Designing a minibinder against a DUF3795 domain-containing protein

The surface this binder covers, on a DUF3795 domain-containing protein from Bdellovibrionota, combines strands and loops rich in aromatic residues and glycines with an acidic stretch of helix.

Target sequence: MSLQEIKSKLKELAFERTIPFCYGCYIKCPSGVCKSCGTDDLMRHLEGVGVEYGTDWVIESIVEEELEAVDLEEIFSQMIEELYGEEIQIGFISKSTSLAIKELDPIAWNIARGEYIDSLIEDESIMEVGCDYYWIHDLESL

Starting binder, 94 residues: QEELEEKLRKFMIPLRDRFRVVGILAKNEEEIERFIDEIIEELQEEFGLSDEVAEKIKEFLREQFLAKFRKKKGKPFKFRIDPVYFMKIIKENQ

Structure prediction before any mutation:
């Protein structure tokens, strides 16, 4: 629902999908304390993926595995083509509109793409997880 | 059981830095394949693995690393390996 609610949901999911792990004794510690050495300084184990401290990497791993990242270039190209048409014709040459614009002025292309992506973030349509962006409605489905 | 766990721990700790480097620097799938082959050779020597077990682990690593490499589209990423999986496979084949 809200961005903060999604972030809380993802953090809860990270705890649900993982078990505490003692890296010093190299064992799972489901009770939250290592029965071998007594420490409560524990990593999280995500089955089939790995062990690390914290929950952010777990969230990234779950989201990356279960969802498709938004292809930012593709969605911008599609918006450009909806706005200006799919193809441009110059004499006998026919070319993709988005490709033609990108090739003619790649600096303006990059600026406009950034502005479009920023507008989607402000609309709460996409959210960054790790190094990628995901549709909010996809994140809600987890 | 504790001796095997400690042996695996000592083997895996230095590999974390190597995984990070590969995730940052690999340019193509051939580099990933060579890295996997090196790890499998080292595992096989260290733990006395049969060729059959080594091949199972190799296929698991290929699925993890190559799929992730293809998905990242040139962005750096951190390879991870589940130590519980390796412990399980090694124990089951002793």
């Amino acid at each position: 629902m809200s961005l903060q609610e999604i972030k809380s949901k993802l953090k809860e999911l990270a705890f649900e999908r993982t078990i505490p792990f003692c890296y010093g004794c190299y064992i799972k510690c489901p009770s939250g304390v290592c029965k071998s050495c007594g420490t409560d300084d524990l990593m999280r184990h995500l089955e089939g993926v790995g062990v690390e401290y914290g929950t952010d990497w777990v969230i990234e791993s779950i989201v990356e595995e279960e969802l498709e990242a938004v292809d930012l270039e593709e969605i911008f190209s599609q918006m450009i083509e909806e706005l200006y048409g799919e193809e441009i014709q110059i004499g006998f040459i026919s070319k993709s509109t988005s490709l033609a614009i990108k090739e003619l002025d790649p600096i303006a292309w990059n600026i406009a793409r950034g502005e479009y992506i920023d507008s989607l973030i402000e609309d709460e349509s996409i959210m960054e997880v790790g190094c990628d962006y995901y549709w909010i409605h996809d994140l809600e489905s987890l | 059981q504790e001796e095997l766990e400690e042996k695996l721990r000592k083997f895996m700790i230095p590999l974390r830095d190597r995984f990070r480097v590969v995730g940052i620097l690999a340019k193509n799938e051939e580099e990933i394949e060579r890295f996997i082959d090196e790890i499998i050779e080292e595992l096989q020597e260290e733990f006395g693995l049969s060729d059959e077990v080594a091949e199972k682990i190799k296929e698991f690593l290929r699925e993890q690393f190559l799929a992730k490499f293809r998905k990242k589209k040139g962005k750096p990423f951190k390879f991870r390996i589940d130590p519980v999986y390796f412990m399980k496979i090694i124990k089951e084949n002793q």

All structures and outcomes here are computed, with each effect inferred by comparing predicted interfaces, so nothing is measured. Each round mutates the baseline, meaning the best design so far.

Round 1 puts aspartate in place of Glu5, valine in place of Lys75 and glutamate in place of Arg80. In this model, the binder appears far worse at binding. Glu5 only grazed the target, but Lys75 formed a salt bridge with target Asp132 and Arg80 lay against target Val49 and Trp57. The variant cannot be placed reliably. Losing positive charge beside an acidic surface is a plausible cause.

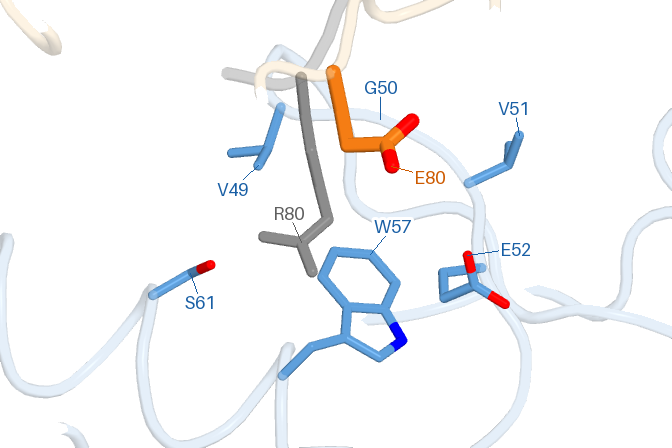
Glutamate in place of Arg80 near target Val49, Glu52 and Trp57, with the old side chain gray, the new one orange and target residues blue. These views use one predicted model apiece and draw its polar contacts as dashes; a bond that most other predictions lack is treated as absent in the text.

Round 2 tries tyrosine in place of Lys68, aspartate in place of Lys73 and tyrosine in place of Asp82. The prediction classes this mutant as strongly affinity-reducing. The lysines made little contact, whereas loop residue Asp82 hydrogen-bonded to target His45 and the Gly48 backbone. No dependable complex emerges. A bulky ring may not fit Asp82's niche, though the mutations cannot be separated.

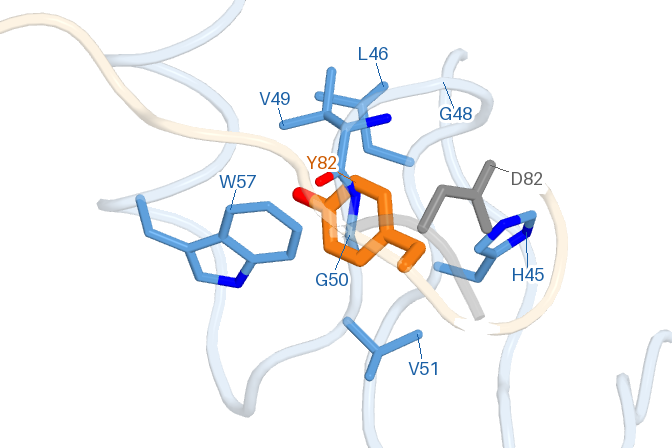
Tyrosine in place of Asp82, laid onto the earlier design's pose, near target His45 and Gly48.

With arginine in place of Lys75 in round 3, binding is expected to stay about level. Either positive side chain pairs with target Asp132. Binder Leu8 and Val84 lose contact with target Tyr26 and Phe21 respectively, at no evident cost.

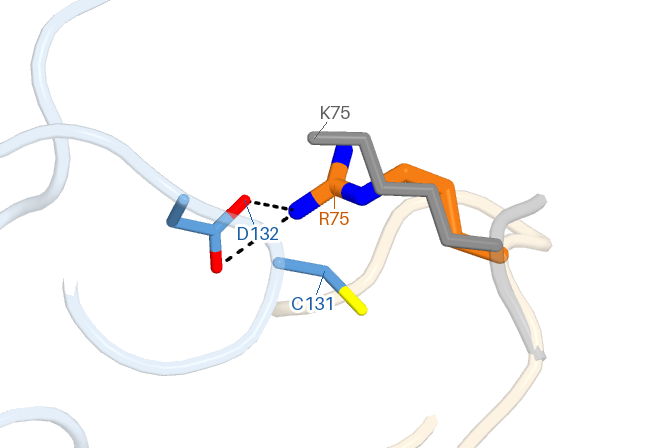
Arginine in place of Lys75, near target Cys131 and Asp132.

Round 4 brings lysine in place of Arg9, arginine in place of Gln64 and lysine in place of Ala67. The predicted consequence for complex formation is a gain. In helix 1, position 9 stays against target Tyr26 while its backbone hydrogen bond moves from target Tyr23 to Gly24. In helix 3, Arg64 bonds to the target's Gly48 backbone, which glutamine only brushed, and rests on Val49. Lys67 adds a salt bridge to target Glu65 where alanine had no lasting contact. Longer, positive side chains probably suit this region, but the credit is shared. All three carry forward as the new baseline.

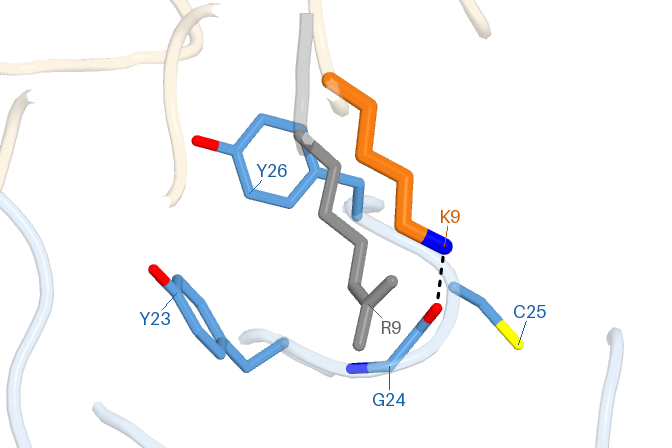
Lysine in place of Arg9, near target Tyr23, Gly24 and Tyr26.

Round 5 has aspartate in place of Lys72, lysine in place of Arg80 and threonine in place of Val84. These appear to leave the modelled binder much worse at binding. In the baseline, Lys72 bridges target Glu64 and Asp132, Arg80 pairs with target Glu52 and lies on Trp57, and Val84 nestles against target Phe21, Lys28 and His45. The variant's position is uncertain, but charge repulsion at 72 or added polarity at 84 could contribute.

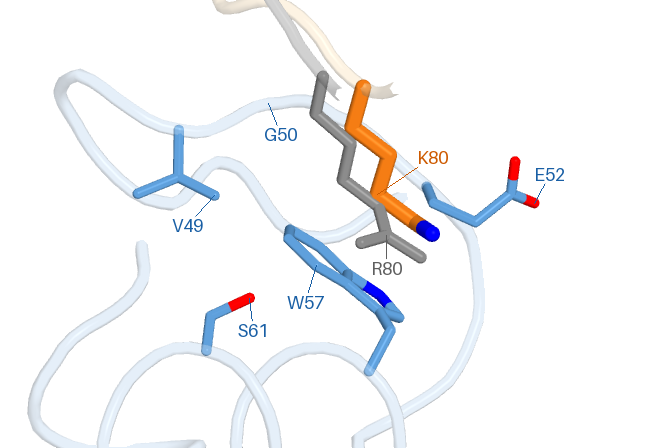
Lysine in place of Arg80, near target Glu52 and Trp57.

Round 6 uses arginine in place of Lys9, glutamate in place of Met12 and arginine in place of Lys71. The computed verdict is reduced affinity. Both arginines still bond to target backbone, with shifted partners. Glu12 trades methionine's contact with target Tyr26 for a hydrogen bond to Tyr23, and binder Val84 leaves target Lys28. Giving up nonpolar cover on the ring may be part of the cost.

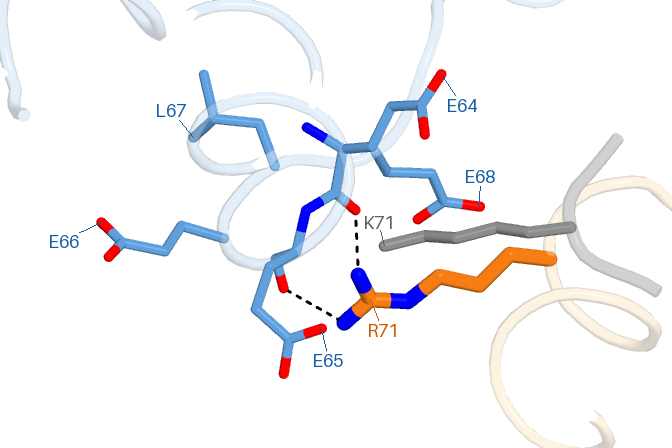
Arginine in place of Lys71, near target Glu64, Glu65 and Leu67.

Round 7 introduces tyrosine in place of Lys71, tyrosine in place of Asp82 and phenylalanine in place of Met87. Binding is expected to fall far below the baseline. The original residues engaged the target's Glu64 and Leu67 backbone, His45 and Gly48, and Tyr26, respectively. Again no trustworthy arrangement is found. Tyrosine at 82 recurs from round 2, which makes it a suspect without isolating it.

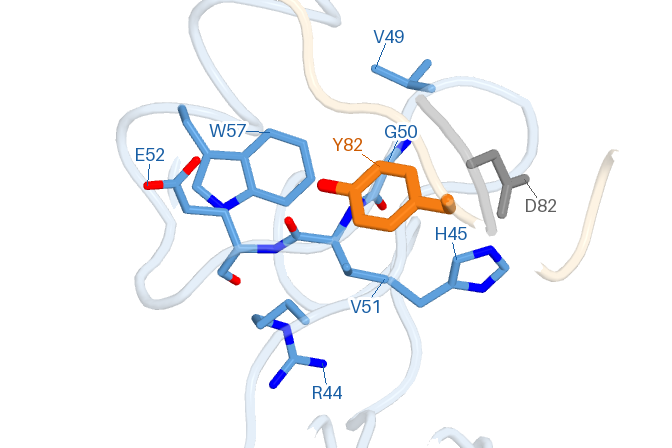
Tyrosine in place of Asp82, laid onto the earlier design's pose, near target His45 and Val49.

Round 8 combines alanine in place of Lys9, glutamate in place of Lys73 and lysine in place of Arg80. The result is a large predicted loss in complex formation, with no reliable binding geometry. Lys73 was peripheral, but alanine cannot supply Lys9's side-chain hydrogen bond to target Gly24. Lysine at 80 preserves charge yet lacks the flat guanidinium group that may suit target Glu52 and Trp57.

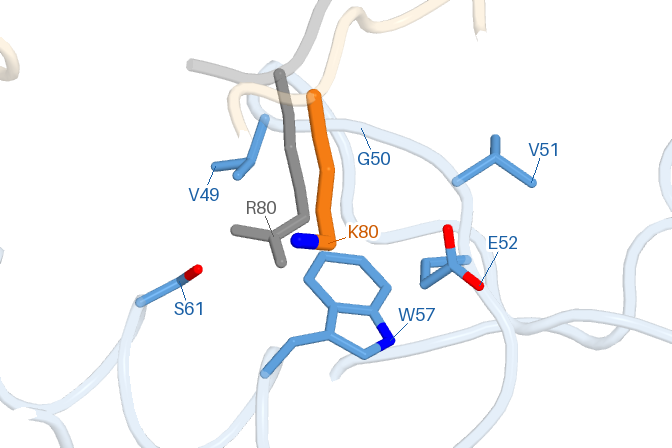
Lysine in place of Arg80, near target Val49, Glu52 and Trp57.

In round 9, histidine in place of Glu5 appears to make the modelled binder better at binding. Glutamate had no persistent contact. Histidine hydrogen-bonds to the backbone of target Cys25 and Tyr26 and leans on Tyr26, probably because its ring offers both a hydrogen-bond donor and a flat face. Binder Arg16 also gains a bond to the target's Val51 backbone. His5 joins the baseline.

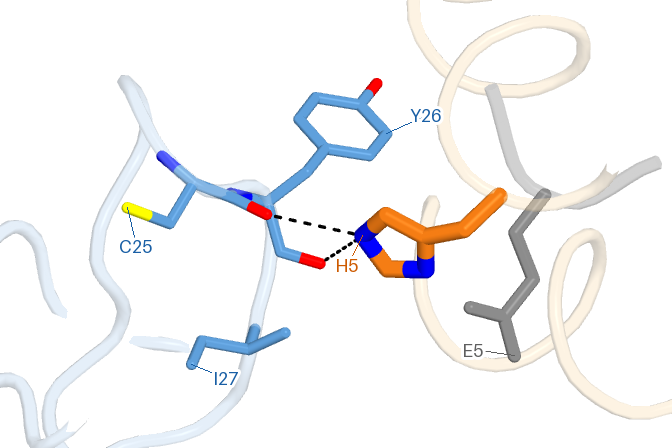
Histidine in place of Glu5, near target Cys25, Tyr26 and Ile27.

Round 10, valine in place of Ile81, is predicted to be roughly affinity-neutral. Isoleucine skimmed target Val49, Gly50 and Val51. Valine makes a backbone-to-backbone hydrogen bond with Val49, which binder Asp82 now touches too. Isoleucine made that same bond in the starting design, so it is not special to valine.

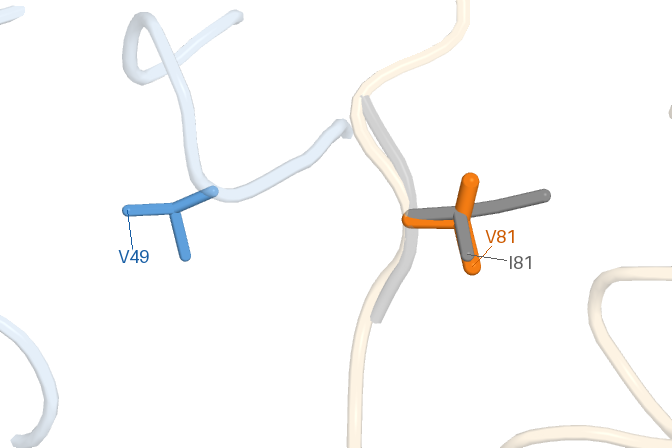
Valine in place of Ile81, beside target Val49.

Once isoleucine stands in place of Lys9 in round 11, binding is expected to decrease. Contact with target Tyr26 survives, but the hydrogen bond to Gly24 goes, as does the bond from binder His5 to the Tyr26 backbone. This single mutation suggests that position 9 needs a polar tip as well as a nonpolar stem.

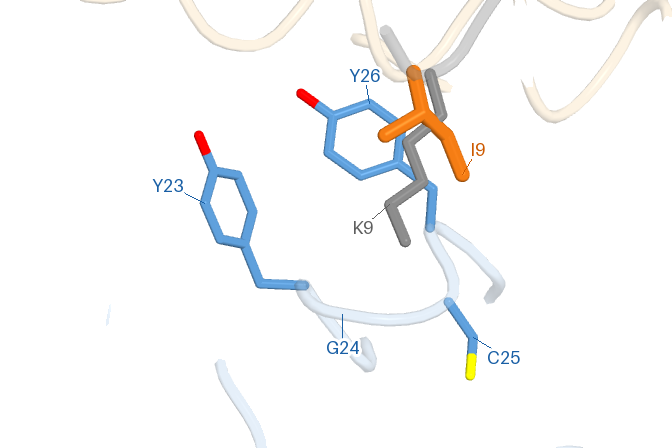
Isoleucine in place of Lys9, near target Gly24 and Tyr26.

Round 12 puts alanine in place of Val21, with essentially no predicted difference to complex formation. Neither helix 1 residue holds a target contact, and a new contact between binder Arg16 and target Met43 brings no clear benefit.

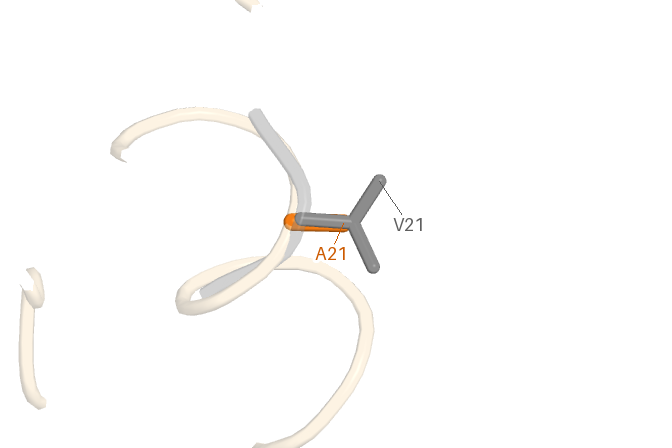
Alanine in place of Val21, with no target residue close enough to draw.

Round 13 tries isoleucine in place of Met12, arginine in place of Lys72 and histidine in place of Ile81. In the model, the binder comes out worse at binding. Ile12 still meets target Tyr26 and His81 stays marginal, while Arg72 keeps the salt bridge to target Asp132 but drops Glu64. Binder Arg80 gains target Val49, and Pro83 loses target Phe21. The missing bridge may matter, though it is not tested alone.

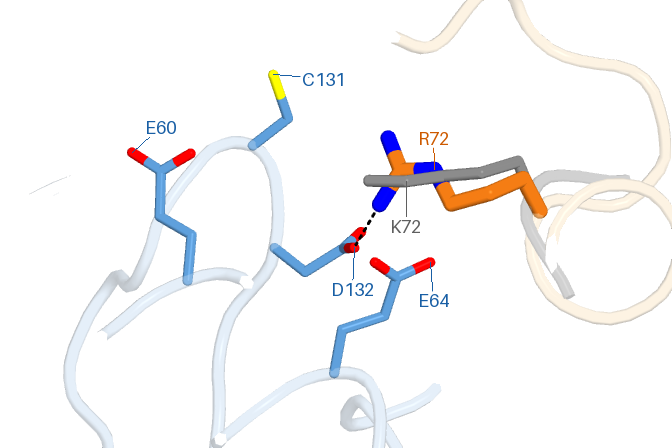
Arginine in place of Lys72, near target Glu64 and Asp132.

Round 14 revisits arginine in place of Lys75, and the prediction is about neutral for affinity. Lysine now only grazes target Asp132 and arginine restores the salt bridge. As in round 3, the two seem interchangeable.

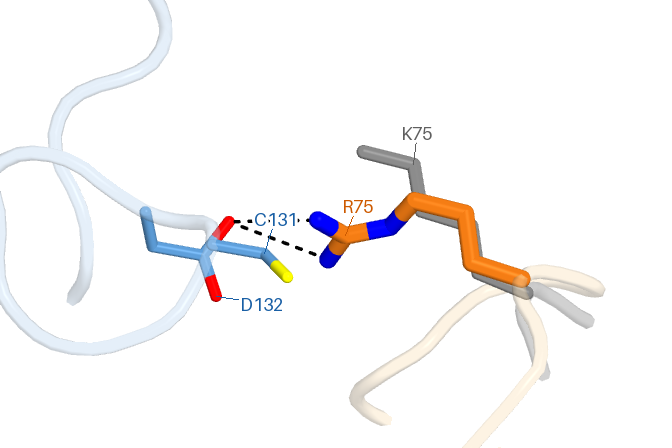
Arginine in place of Lys75, beside target Cys131 and Asp132.

Round 15 takes tyrosine in place of Phe60, arginine in place of Lys75 and valine in place of Ile81. Binding is expected to hold roughly level. Tyr60 keeps phenylalanine's contact with target Gly48 and adds a hydrogen bond to its backbone. Arg75 and Val81 again bond to target Asp132 and Val49, while binder Pro83 loses target Phe21. Extra polar contacts need not add up to a gain.

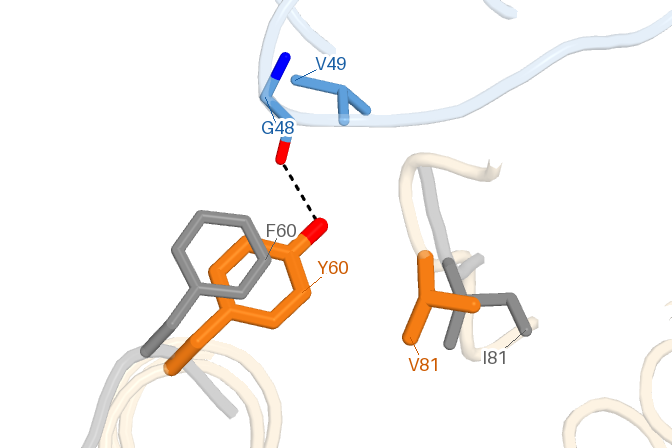
Valine in place of Ile81 and tyrosine in place of Phe60, near target Gly48 and Val49.

Round 16 has arginine in place of Glu92, and predicted complex formation hardly changes. Neither helix 4 residue engages the target, although binder Arg16 and Asp82 pick up target Tyr23 and Val49 respectively. Positive charge this far away seems to offer little.

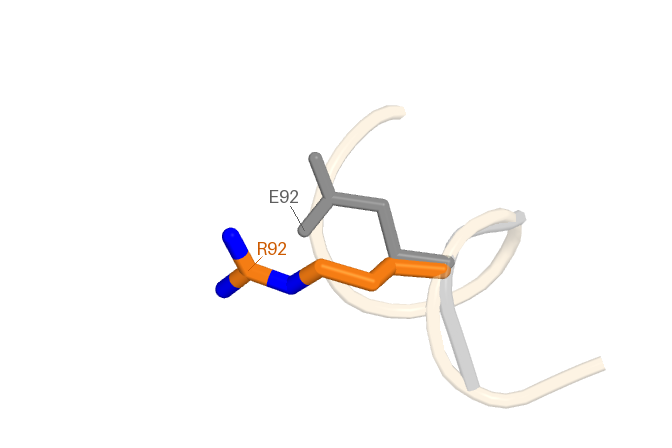
Arginine in place of Glu92, with no target residue close enough to draw.

Round 17 sets isoleucine in place of Lys9, glutamine in place of Arg16 and phenylalanine in place of Arg64. The modelled binder appears far worse at binding. These positions lose their hydrogen bonds to the backbone of target Gly24, Val51 and Gly48, respectively. Ile9 rests on target Cys25 and Tyr26, but Gln16 and Phe64 hardly reach the surface, and binder His5 and Ile13 loosen their hold on Tyr26. The drop exceeds round 11, suggesting that at least one arginine matters.

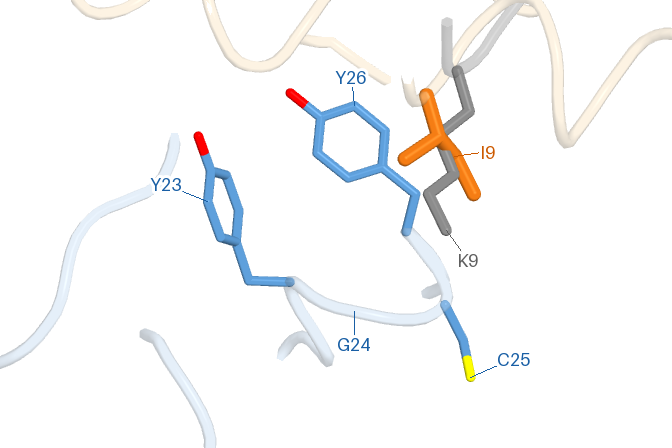
Isoleucine in place of Lys9, near target Gly24, Cys25 and Tyr26.

Round 18, alanine in place of Lys71, is classed as approximately neutral for predicted affinity. Lysine lay against target Glu64 and bonded to its backbone. Alanine does neither, so that contact seems dispensable.

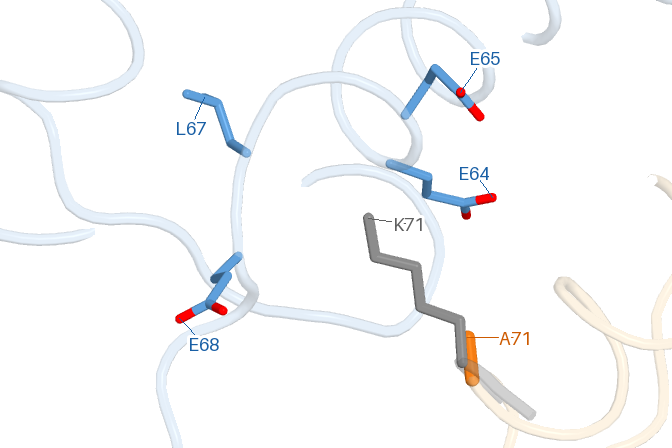
Alanine in place of Lys71, near target Glu64 and Glu65.

The best design is the round 9 baseline, carrying His5, Lys9, Arg64 and Lys67. It is predicted to bind far better than the start, with a confidently modelled interface.

Final sequence: QEELHEKLKKFMIPLRDRFRVVGILAKNEEEIERFIDEIIEELQEEFGLSDEVAEKIKEFLRERFLKKFRKKKGKPFKFRIDPVYFMKIIKENQ

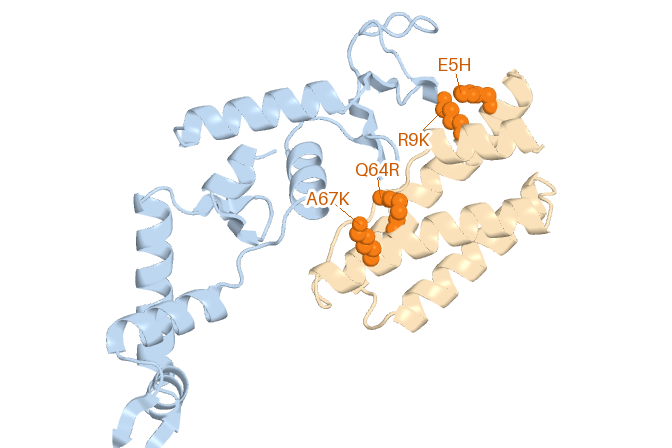
The final complex, with the target pale blue, the binder pale orange and side chains that differ from the start as orange spheres.

The predictions favor surrounding target Tyr26 with nonpolar binder residues (Met12, Ile13, Pro83 and Met87) while bonding to the nearby backbone through histidine at 5 and a long hydrogen-bond donor such as lysine at 9. The best-supported choices are these last two, each probed by a single mutation. The favored design also uses binder Arg16 and Arg64 to reach target backbone, Lys67, Lys68 and Lys72 to meet the acidic patch of target Glu64, Glu65 and Asp132, and Arg80 to engage target Glu52 and Trp57. Small, polar Asp82 and compact Val84 sit against target His45.

The predictions argue against a purely nonpolar residue at binder position 9. From combined mutations only, they also discourage replacing Arg80, placing a bulky ring at 82, or adding acids at 12, 72 or 73. The substitutions tried alone at 21, 71, 75, 81 and 92 make little predicted difference.